# A helical minibinder against RuvC

The starting design is a 70-residue minibinder with a charged N-terminal tail and two helices, both of which lie against the target, the crossover junction endodeoxyribonuclease RuvC from the Parcubacteria group. All structures and outcomes here are computed predictions, and real binding may differ.

Target sequence: MIILGIDPGSTRAGYGIIDFGPGIPRFVDGGIIKVSSQEKNIRLVELEEQFKKILRNRHLDAAGIERLYFVKNLKTGLEVAQSRGVLILCLSKKKIPLYEWTPSEVKQAVTGYGSADKKSVEKMIRVILKIEDLKQPDDVYDALAVALVTGYTILNPKLQITNFK

Starting binder: RRRRRRRDDDDDDDEERRQRREALINIMEFLIEALIRILRDGDVKDEEDRKEIRMFIRRKIKSLKQLRAQ

Co-folded model of the target and the binder:
Amino acid sequence: MIILGIDPGSTRAGYGIIDFGPGIPRFVDGGIIKVSSQEKNIRLVELEEQFKKILRNRHLDAAGIERLYFVKNLKTGLEVAQSRGVLILCLSKKKIPLYEWTPSEVKQAVTGYGSADKKSVEKMIRVILKIEDLKQPDDVYDALAVALVTGYTILNPKLQITNFK
Amino acid sequence: RRRRRRRDDDDDDDEERRQRREALINIMEFLIEALIRILRDGDVKDEEDRKEIRMFIRRKIKSLKQLRAQ
């Protein structure tokens, strides 16, 4: 079972891919989707193009995305919402089931503490996925955490979590 | 014009919140079992890493107690 996790942002998004095969989950891939155009609408096109490359020639059983909860800056919040919309549309066109998680839910599941710092999340992800020398930005570890909780939710048949369908 | 009550929507929201909390409980249970297996099977040999894994297990157990008490 191959699960994608996404940590969306206004000018970059983190992604991580985990294989929930036999035994413990395994790291498959991770990275940053960067957009560089100064024009907002062109940045959305760049985001779609780069995300499609990540999805191309790859089977994904589901995806998780971090929920947009509270945004201090309204302009930044609207831009993140637009970026999330592009990512969700790409996933929907490929009929990939989508799960949504708040940052607090992910942190509590992964570390046992809903206000855990980024280093605690990173350490837990490295331990579970056996990532020894991965020098990745925090966004990638956050995306892998989203993928991890999404995959374990799917493995539990007692749960009925609604997605964006 | 209101054609029907919104009571079903409020009940669905409460049900969703409850299901998400149960999802968190079950995810943490799976992660505890995964971490215990990692320690038992010798997949992690570094003693500092093993200590930190045990710390993560203890934190999750404490968090589960708090969630279940709600």
């Amino acid at each position: 079972m191959i699960i994608l996790g996404i940590d969306p942002g206004s000018t970059r998004a983190g992604y991580g891919i985990i294989d929930f095969g036999p035994g413990i989950p395994r790291f498959v891939d991770g990275g940053i989707i960067k957009v560089s155009s100064q024009e907002k609408n062109i940045r959305l096109v760049e985001l779609e193009e780069q995300f499609k490359k990540i999805l191309r020639n790859r089977h994904l059983d589901a995806a998780g995305i971090e929920r947009l909860y509270f945004v201090k800056n309204l302009k930044t919040g609207l831009e993140v919402a637009q970026s999330r919309g592009v990512l969700i549309l790409c996933l929907s066109k490929k009929k990939i089931p989508l799960y949504e998680w708040t940052p607090s839910e992910v942190k509590q599941a992964v570390t046992g503490y809903g206000s855990a710092d980024k280093k605690s999340v990173e350490k837990m992800i490295r331990v579970i996925l056996k990532i020894e020398d991965l020098k990745q930005p925090d966004d990638v570890y956050d995306a892998l955490a989203v993928a991890l909780v999404t995959g374990y939710t799917i493995l539990n048949p007692k749960l009925q979590i609604t997605n964006f369908k | 014009r209101r054609r029907r009550r919104r009571r079903d929507d409020d009940d669905d929201d409460d049900e969703e919140r409850r299901q998400r909390r149960e999802a968190l409980i079950n995810i943490m249970e799976f992660l505890i079992e995964a971490l215990i297996r990692i320690l038992r099977d010798g997949d992690v040999k570094d003693e500092e890493d093993r200590k930190e894994i045990r710390m993560f297990i203890r934190r999750k157990i404490k968090s589960l107690k708090q969630l279940r008490a709600q």

On the binder's first helix, Leu24, Ile27, Met28, Phe30, Leu31, Leu35 and Ile38 cover a largely nonpolar target surface that includes Ala109, Ile128, Val149 and Tyr152. The second helix rests on target Val110, Gly112, Lys123, Met124 and Val127. Salt bridges link the binder to target Glu105, Lys123 and Lys130.

Each round makes substitutions in the template, the best binder so far, and is compared with it.

## Round 1: Arg20→Tyr, Phe56→Tyr

Binder Arg20 forms a salt bridge with target Glu105 and hydrogen-bonds to the Glu100 backbone, close to the like charge of target Arg67. Binder Phe56 lies against target Lys123 and Met124. The variant scores far below the template. No reliable pose emerges, so the cost could lie in the lost charge, the hydroxyl added at position 56, or both.

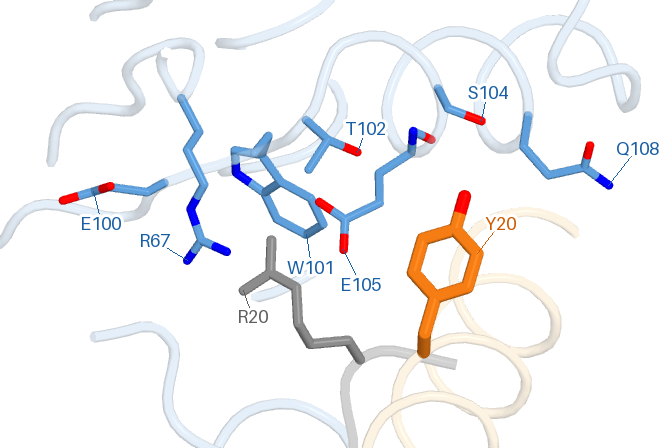
Arg20→Tyr, with the old side chain gray, the new one orange and target residues including Arg67, Glu100 and Glu105 blue. Each close-up shows one of several predicted models, with close polar atoms joined by dashes; the description keeps to bonds found in a majority of the models.

## Round 2: Ile27→Leu, Lys60→Arg

Binder Ile27 touches target Trp101, Val149 and Tyr152, while binder Lys60 hydrogen-bonds to the target's Val110 backbone. Predicted affinity decreases. Arg60 keeps that bond, but Leu27 trades target Val149 for Leu159. Moving the side-chain branch may spoil the fit, although the arginine could also contribute.

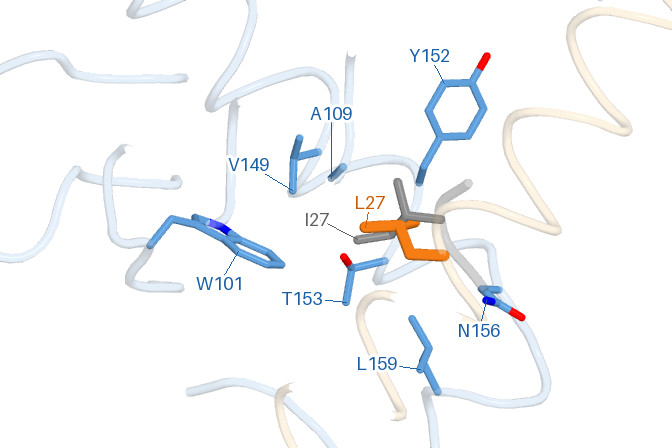
Ile27→Leu among target Trp101, Val149, Tyr152 and Leu159.

## Round 3: Arg6→Leu

Arg6, in the binder's tail, has no steady contact with the target. The prediction is essentially unchanged, and the substitution is not kept. Leucine finds no partner either, which probably explains the indifference.

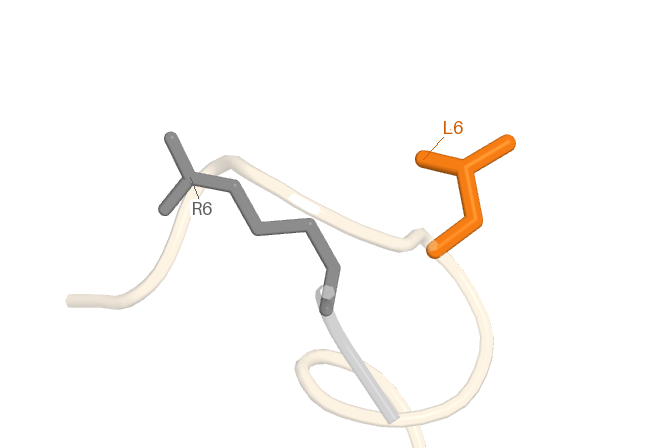
Arg6→Leu, with the old binder overlaid on the new pose and no target residue near enough to draw.

## Round 4: Ile27→Phe, Phe30→Gly, Phe56→Trp

Binder Ile27 and Phe30 both meet target Tyr152, and binder Phe56 covers target Lys123 and Met124. This combination underperforms in silico. Phe27 reaches target Ala109 and Leu148 and Trp56 adds target Val127, but Gly30 only grazes the tyrosine, and hydrogen bonds to target Glu100 and Gln108 disappear. The larger rings may displace the helices, while glycine removes packing and tends to destabilize a helix.

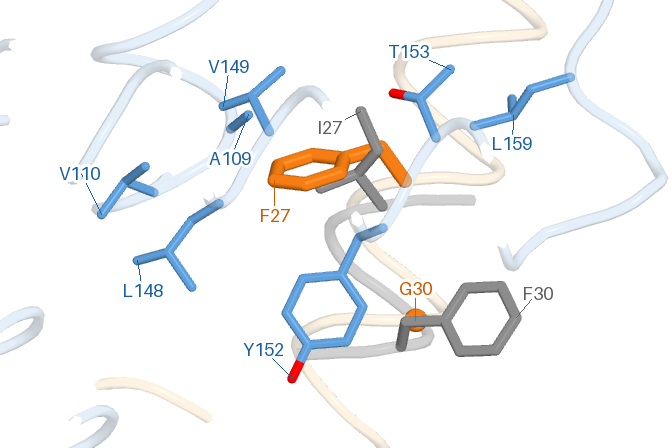
Ile27→Phe and Phe30→Gly beside target Ala109, Leu148, Val149 and Tyr152.

## Round 5: Asp43→Glu

Asp43, in the loop between the binder's helices, pairs with target Lys130. The variant scores level with the template, which stays as it is. Glutamate makes the same salt bridge, suggesting that either side-chain length serves.

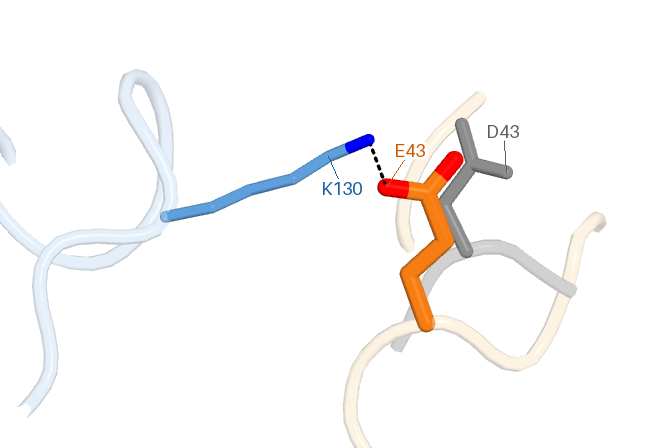
Asp43→Glu beside target Lys130.

## Round 6: Leu31→Tyr, Leu35→Gln, Phe56→Met

Binder Leu31 rests on target Tyr152, Leu35 on target Met124 and Ile128, and Phe56 on target Lys123 and Met124. The design is predicted to bind much more weakly. It has no dependable placement, but polar groups at positions 31 and 35 plausibly suit this hydrophobic surface poorly.

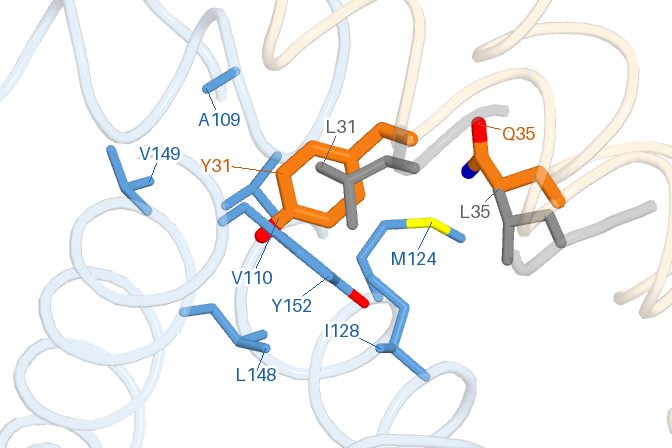
Leu31→Tyr and Leu35→Gln with target Met124, Ile128, Leu148 and Tyr152.

## Round 7: Arg20→Pro, Arg37→Tyr, Arg59→Asn

Of these binder arginines, Arg20 bonds to target Glu100 and Glu105, Arg37 brushes target Gly23, and Arg59 skims target Thr111 and Gly112. Predicted affinity decreases sharply, and the pose is uncertain. Proline is a natural suspect because it removes the charge and disrupts helical hydrogen bonding, but it is not tested alone.

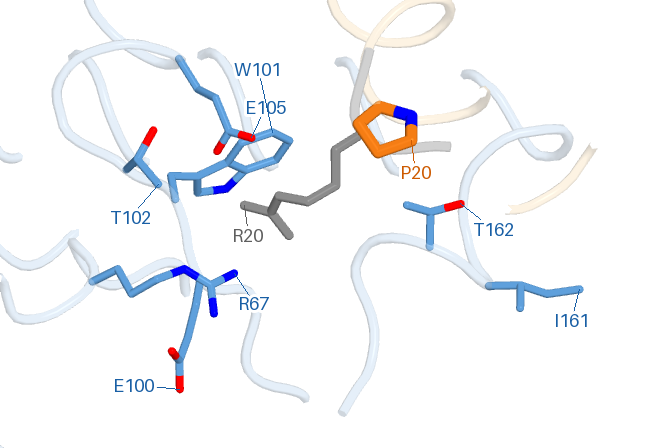
Arg20→Pro near target Glu100, Trp101 and Glu105.

## Round 8: Gln19→Thr, Met28→Tyr, Phe30→Ile

Binder Gln19 contacts target Gln160, Met28 contacts target Gln108 and Ala109, and Phe30 contacts target Tyr152 and Asn156. The variant comes out far behind in the prediction. There are no trustworthy contacts to explain this, though a rigid tyrosine may not fit where flexible methionine does.

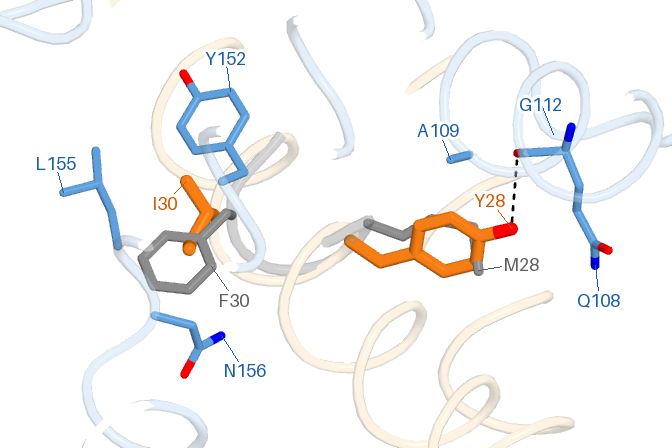
Met28→Tyr and Phe30→Ile with target Gln108, Ala109, Tyr152 and Asn156.

## Round 9: Asp9→Leu, Lys60→Leu

Binder Asp9 has no lasting target contact, whereas Lys60 leans on target Val110 and hydrogen-bonds to its backbone. Predicted affinity increases greatly, and both substitutions enter the template.

Leu60 sits against target Thr111, while Leu9 stays unengaged. The lysine's hydrogen bond is gone, as is the one from binder Ser63 to target Gln108. Leucine may spare the cost of partly burying a charge at position 60, but an indirect effect of the tail substitution cannot be excluded.

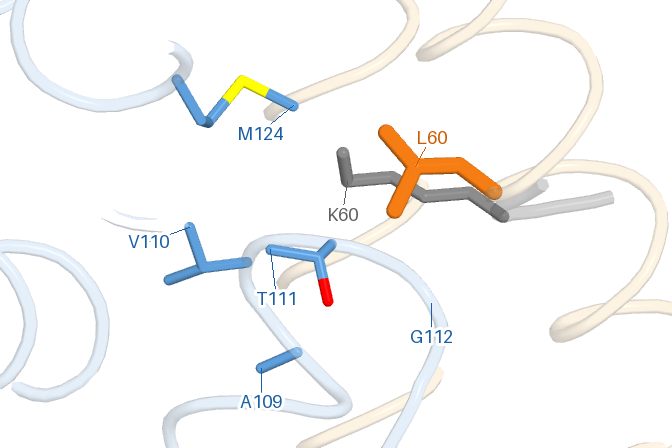
Lys60→Leu beside target Val110, Thr111 and Met124.

## Round 10: Asn26→Leu, Met28→Thr, Arg59→Tyr

In the new template, Asn26 touches target Asn156, Met28 touches target Gln108 and Ala109, and Arg59 lies along target Tyr113. The variant underperforms heavily in silico. Its position on the target is unresolved, so contacts cannot show which substitution is responsible.

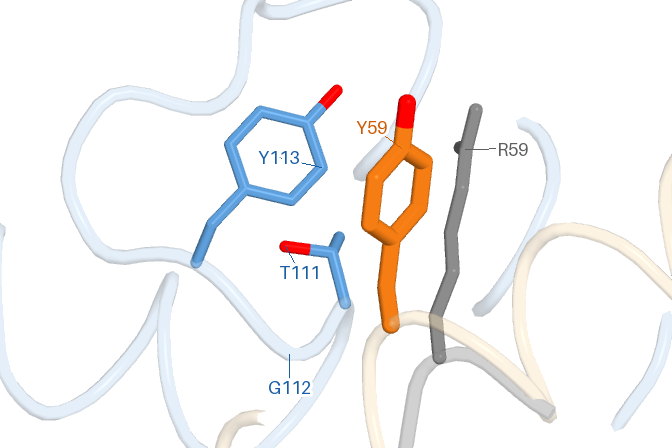
Arg59→Tyr near target Thr111, Gly112 and Tyr113.

## Round 11: Ile27→Arg, Ile38→Val, Glu52→Gln

Binder Ile27 sits among target Ala109, Val149 and Tyr152, and binder Ile38 among target Ile24, Val127 and Ile128. Binder Glu52 pairs with target Lys123. The result scores far below the template, without a credible pose. Likely liabilities are a long, charged side chain in a nonpolar site, reduced packing at position 38 and the loss of a salt bridge.

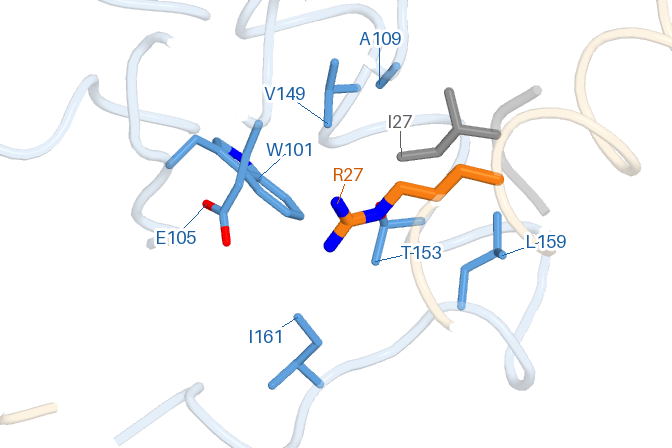
Ile27→Arg among target Trp101, Glu105, Ala109 and Val149.

## Round 12: Ile27→Thr

Binder Ile27, against target Ala109, Val149 and Tyr152, now changes alone. The design is predicted to bind more tightly and becomes the template.

Thr27 keeps the same partners. Nearby, binder Arg20 and Ala23 gain contact with target Trp101, and binder Gln19 hydrogen-bonds to the target's Gln160 backbone. Threonine is β-branched like isoleucine but smaller, so it may preserve the local fit while letting the helix settle closer.

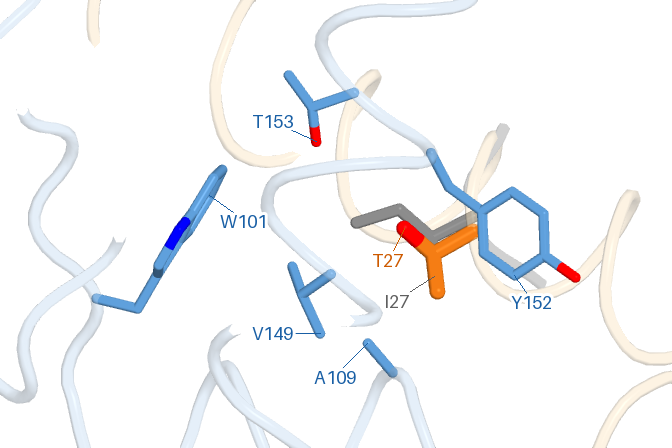
Ile27→Thr among target Trp101, Ala109, Val149 and Tyr152.

## Round 13: Arg20→Asn, Ile38→Val, Ser63→Ala

Binder Arg20 engages target Glu100, Trp101 and Glu105, and binder Ile38 meets target Ile24, Val127 and Ile128. Binder Ser63 hydrogen-bonds to the target's Gly112 backbone. Predicted affinity decreases steeply. Asn20 scarcely reaches target Glu105, Val38 only brushes target Val127, and Ala63 stays in contact without the hydrogen bond. Each shorter side chain gives something up, and the losses probably accumulate.

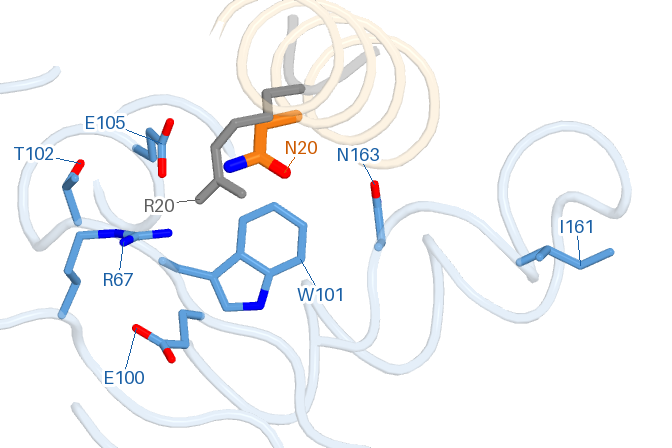
Arg20→Asn near target Glu100, Trp101 and Glu105.

## Round 14: Arg7→Asp

Binder Arg7 is another tail residue without a steady target partner. Reversing its charge leaves predicted affinity about the same, and the template keeps arginine. Asp7 is equally unattached, so charge here seems to matter little.

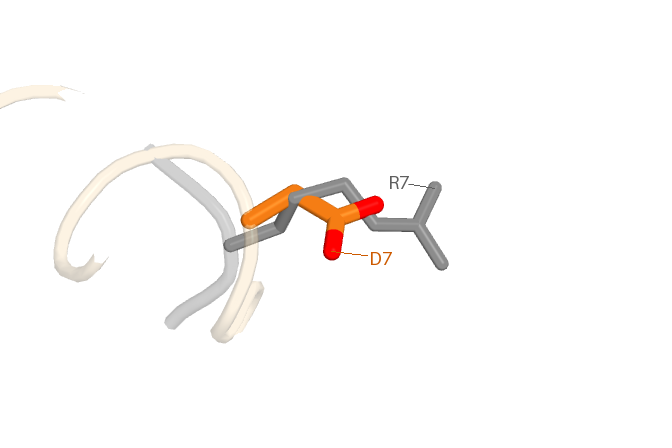
Arg7→Asp, with no target residue close enough to show.

## Round 15: Glu16→Met

Glu16 lies early in the binder's first helix and makes no persistent target contact. The variant comes out even in the prediction and is not carried forward. Methionine gains no stable contact, suggesting that this position lies outside the interface.

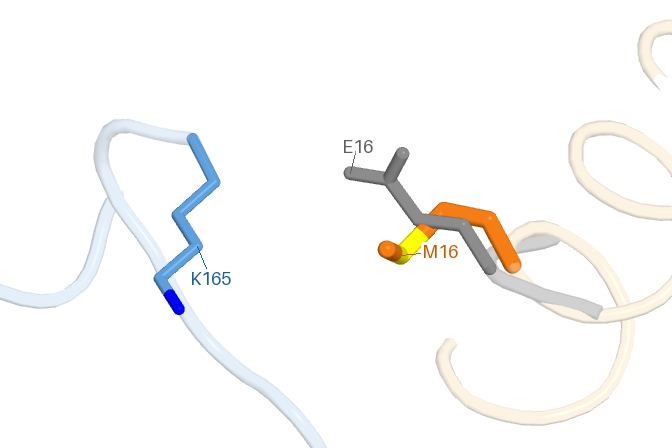
Glu16→Met with target Lys165.

## Round 16: Phe30→Trp, Ala34→Leu, Arg37→Tyr

Binder Phe30 rests on target Tyr152 and Arg37 on target Ile24, while Ala34 lightly touches both partners and target Ile128. The design is predicted to bind more weakly. Trp30 adds target Leu155, Leu34 presses on target Ile24, Pro25 and Ile128, and Tyr37 keeps its partner. However, binder Arg20, Asn26 and Ile38 lose contacts, so the added bulk may lever other parts of the helix away.

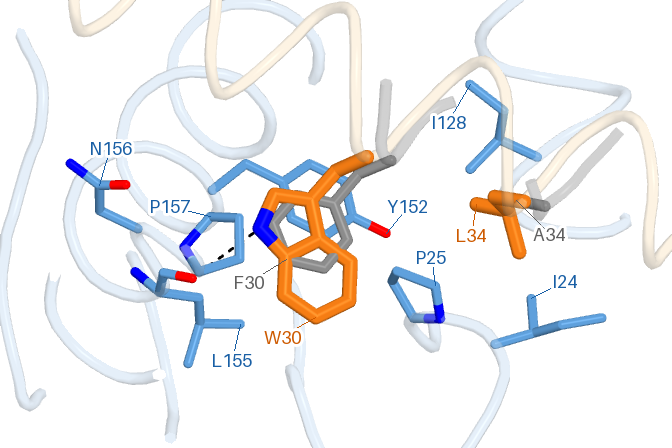
Ala34→Leu and Phe30→Trp with target Ile24, Pro25, Ile128, Tyr152 and Leu155.

## Round 17: Asp12→Phe, Leu24→Val, Phe30→His

Binder Asp12 has no regular partner, Leu24 touches target Glu105 and Ala109, and Phe30 meets target Tyr152. This set outperforms the template in silico, and all three substitutions are carried forward.

Val24 adds target Gln108, which binder Met28 releases. His30 stays on the tyrosine, Phe12 remains unengaged, and binder Arg20 shifts its packing from target Trp101 to Glu105. The more compact side chains at positions 24 and 30 may seat the helix better, though no single substitution can be credited.

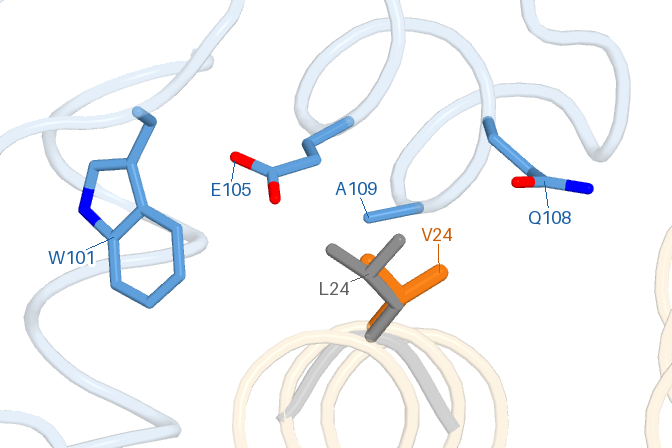
Leu24→Val beside target Trp101, Glu105, Gln108 and Ala109.

## Round 18: Gln19→Ile, Met28→Thr

Binder Gln19 hydrogen-bonds to the target's Gln160 backbone, and binder Met28 covers target Ala109. Predicted affinity holds roughly steady, so the template stands. Ile19 contacts target Ile161, Thr28 hydrogen-bonds to the target's Ala109 backbone, and binder Ser63 moves its hydrogen bond from target Gly112 to Gln108. These exchanges may cancel out. The tolerance of Thr28 here also hints that the drop in round 10 involves the other substitutions.

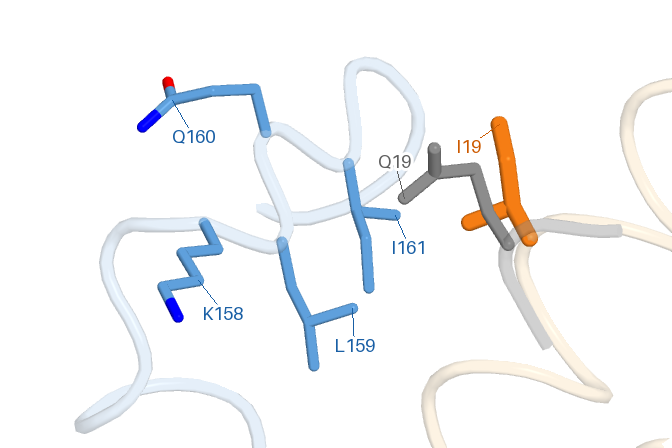
Gln19→Ile near target Leu159, Gln160 and Ile161.

## Round 19: Ala23→Ile, Thr27→Glu, Leu60→Tyr

Binder Ala23 touches target Trp101 and Ile161, Thr27 occupies the site around target Val149, and Leu60 meets target Thr111. The variant comes out far behind in the prediction. All three new side chains add contacts, including hydrogen bonds to the target backbone from Glu27 (at Thr153) and Tyr60 (at Val110 and Thr111), while binder Gln19 and Asn26 lose such bonds. Burying a carboxylate and crowding the interface may cost more than the new contacts return.

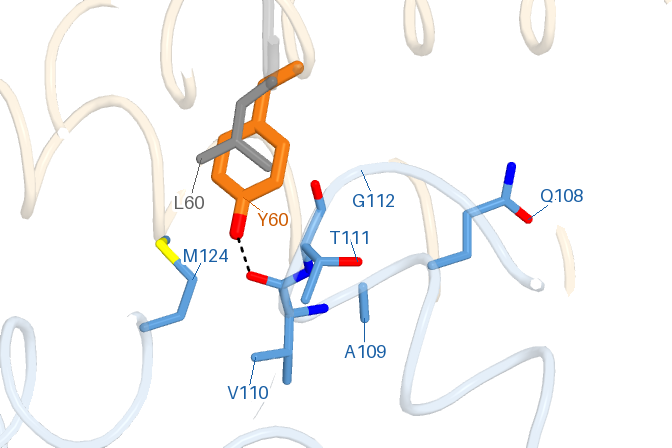
Leu60→Tyr beside target Val110, Thr111, Gly112 and Met124.

## The final design and what the target favors

The best design is the template from round 17, which scores far above the start. It carries Asp9→Leu, Asp12→Phe, Leu24→Val, Ile27→Thr, Phe30→His and Lys60→Leu, and its interface is predicted with confidence.

Final binder: RRRRRRRDLDDFDDEERRQRREAVINTMEHLIEALIRILRDGDVKDEEDRKEIRMFIRRLIKSLKQLRAQ

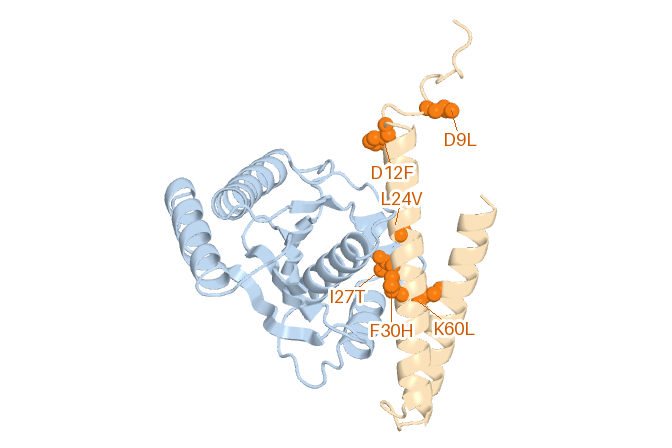
The final complex, with the target pale blue, the binder pale orange and side chains that differ from the start as orange spheres.

The predictions favor compact side chains where the first helix crosses target Trp101, Ala109 and Val149: binder Ala23, Val24 and Thr27. Threonine has the clearest support, as the only gain from a lone substitution. Farther along, they favor a modest ring at position 30 against target Tyr152, and retaining nonpolar Leu31, Leu35 and Ile38 around target Ile128. On the second helix, the preferred combination has Phe56 over target Lys123 and Met124, and Leu60 against target Thr111.

Around this core, the favored design keeps salt bridges from binder Arg20, Asp43 and Glu52 to target Glu105, Lys130 and Lys123, respectively, with either acid serving at position 43. Binder Gln19, Asn26 and Ser63 supply hydrogen bonds to the target backbone. Lone substitutions at positions 6, 7 and 16 make little difference.

The predictions disfavor designs that replace Arg20, put a charge at position 27, shorten Ile38, make positions 31 and 35 more polar, or enlarge several interface residues together, although each warning rests on grouped substitutions. Overall, they appear to favor helices that sit closely along their length over extra local contacts from larger side chains.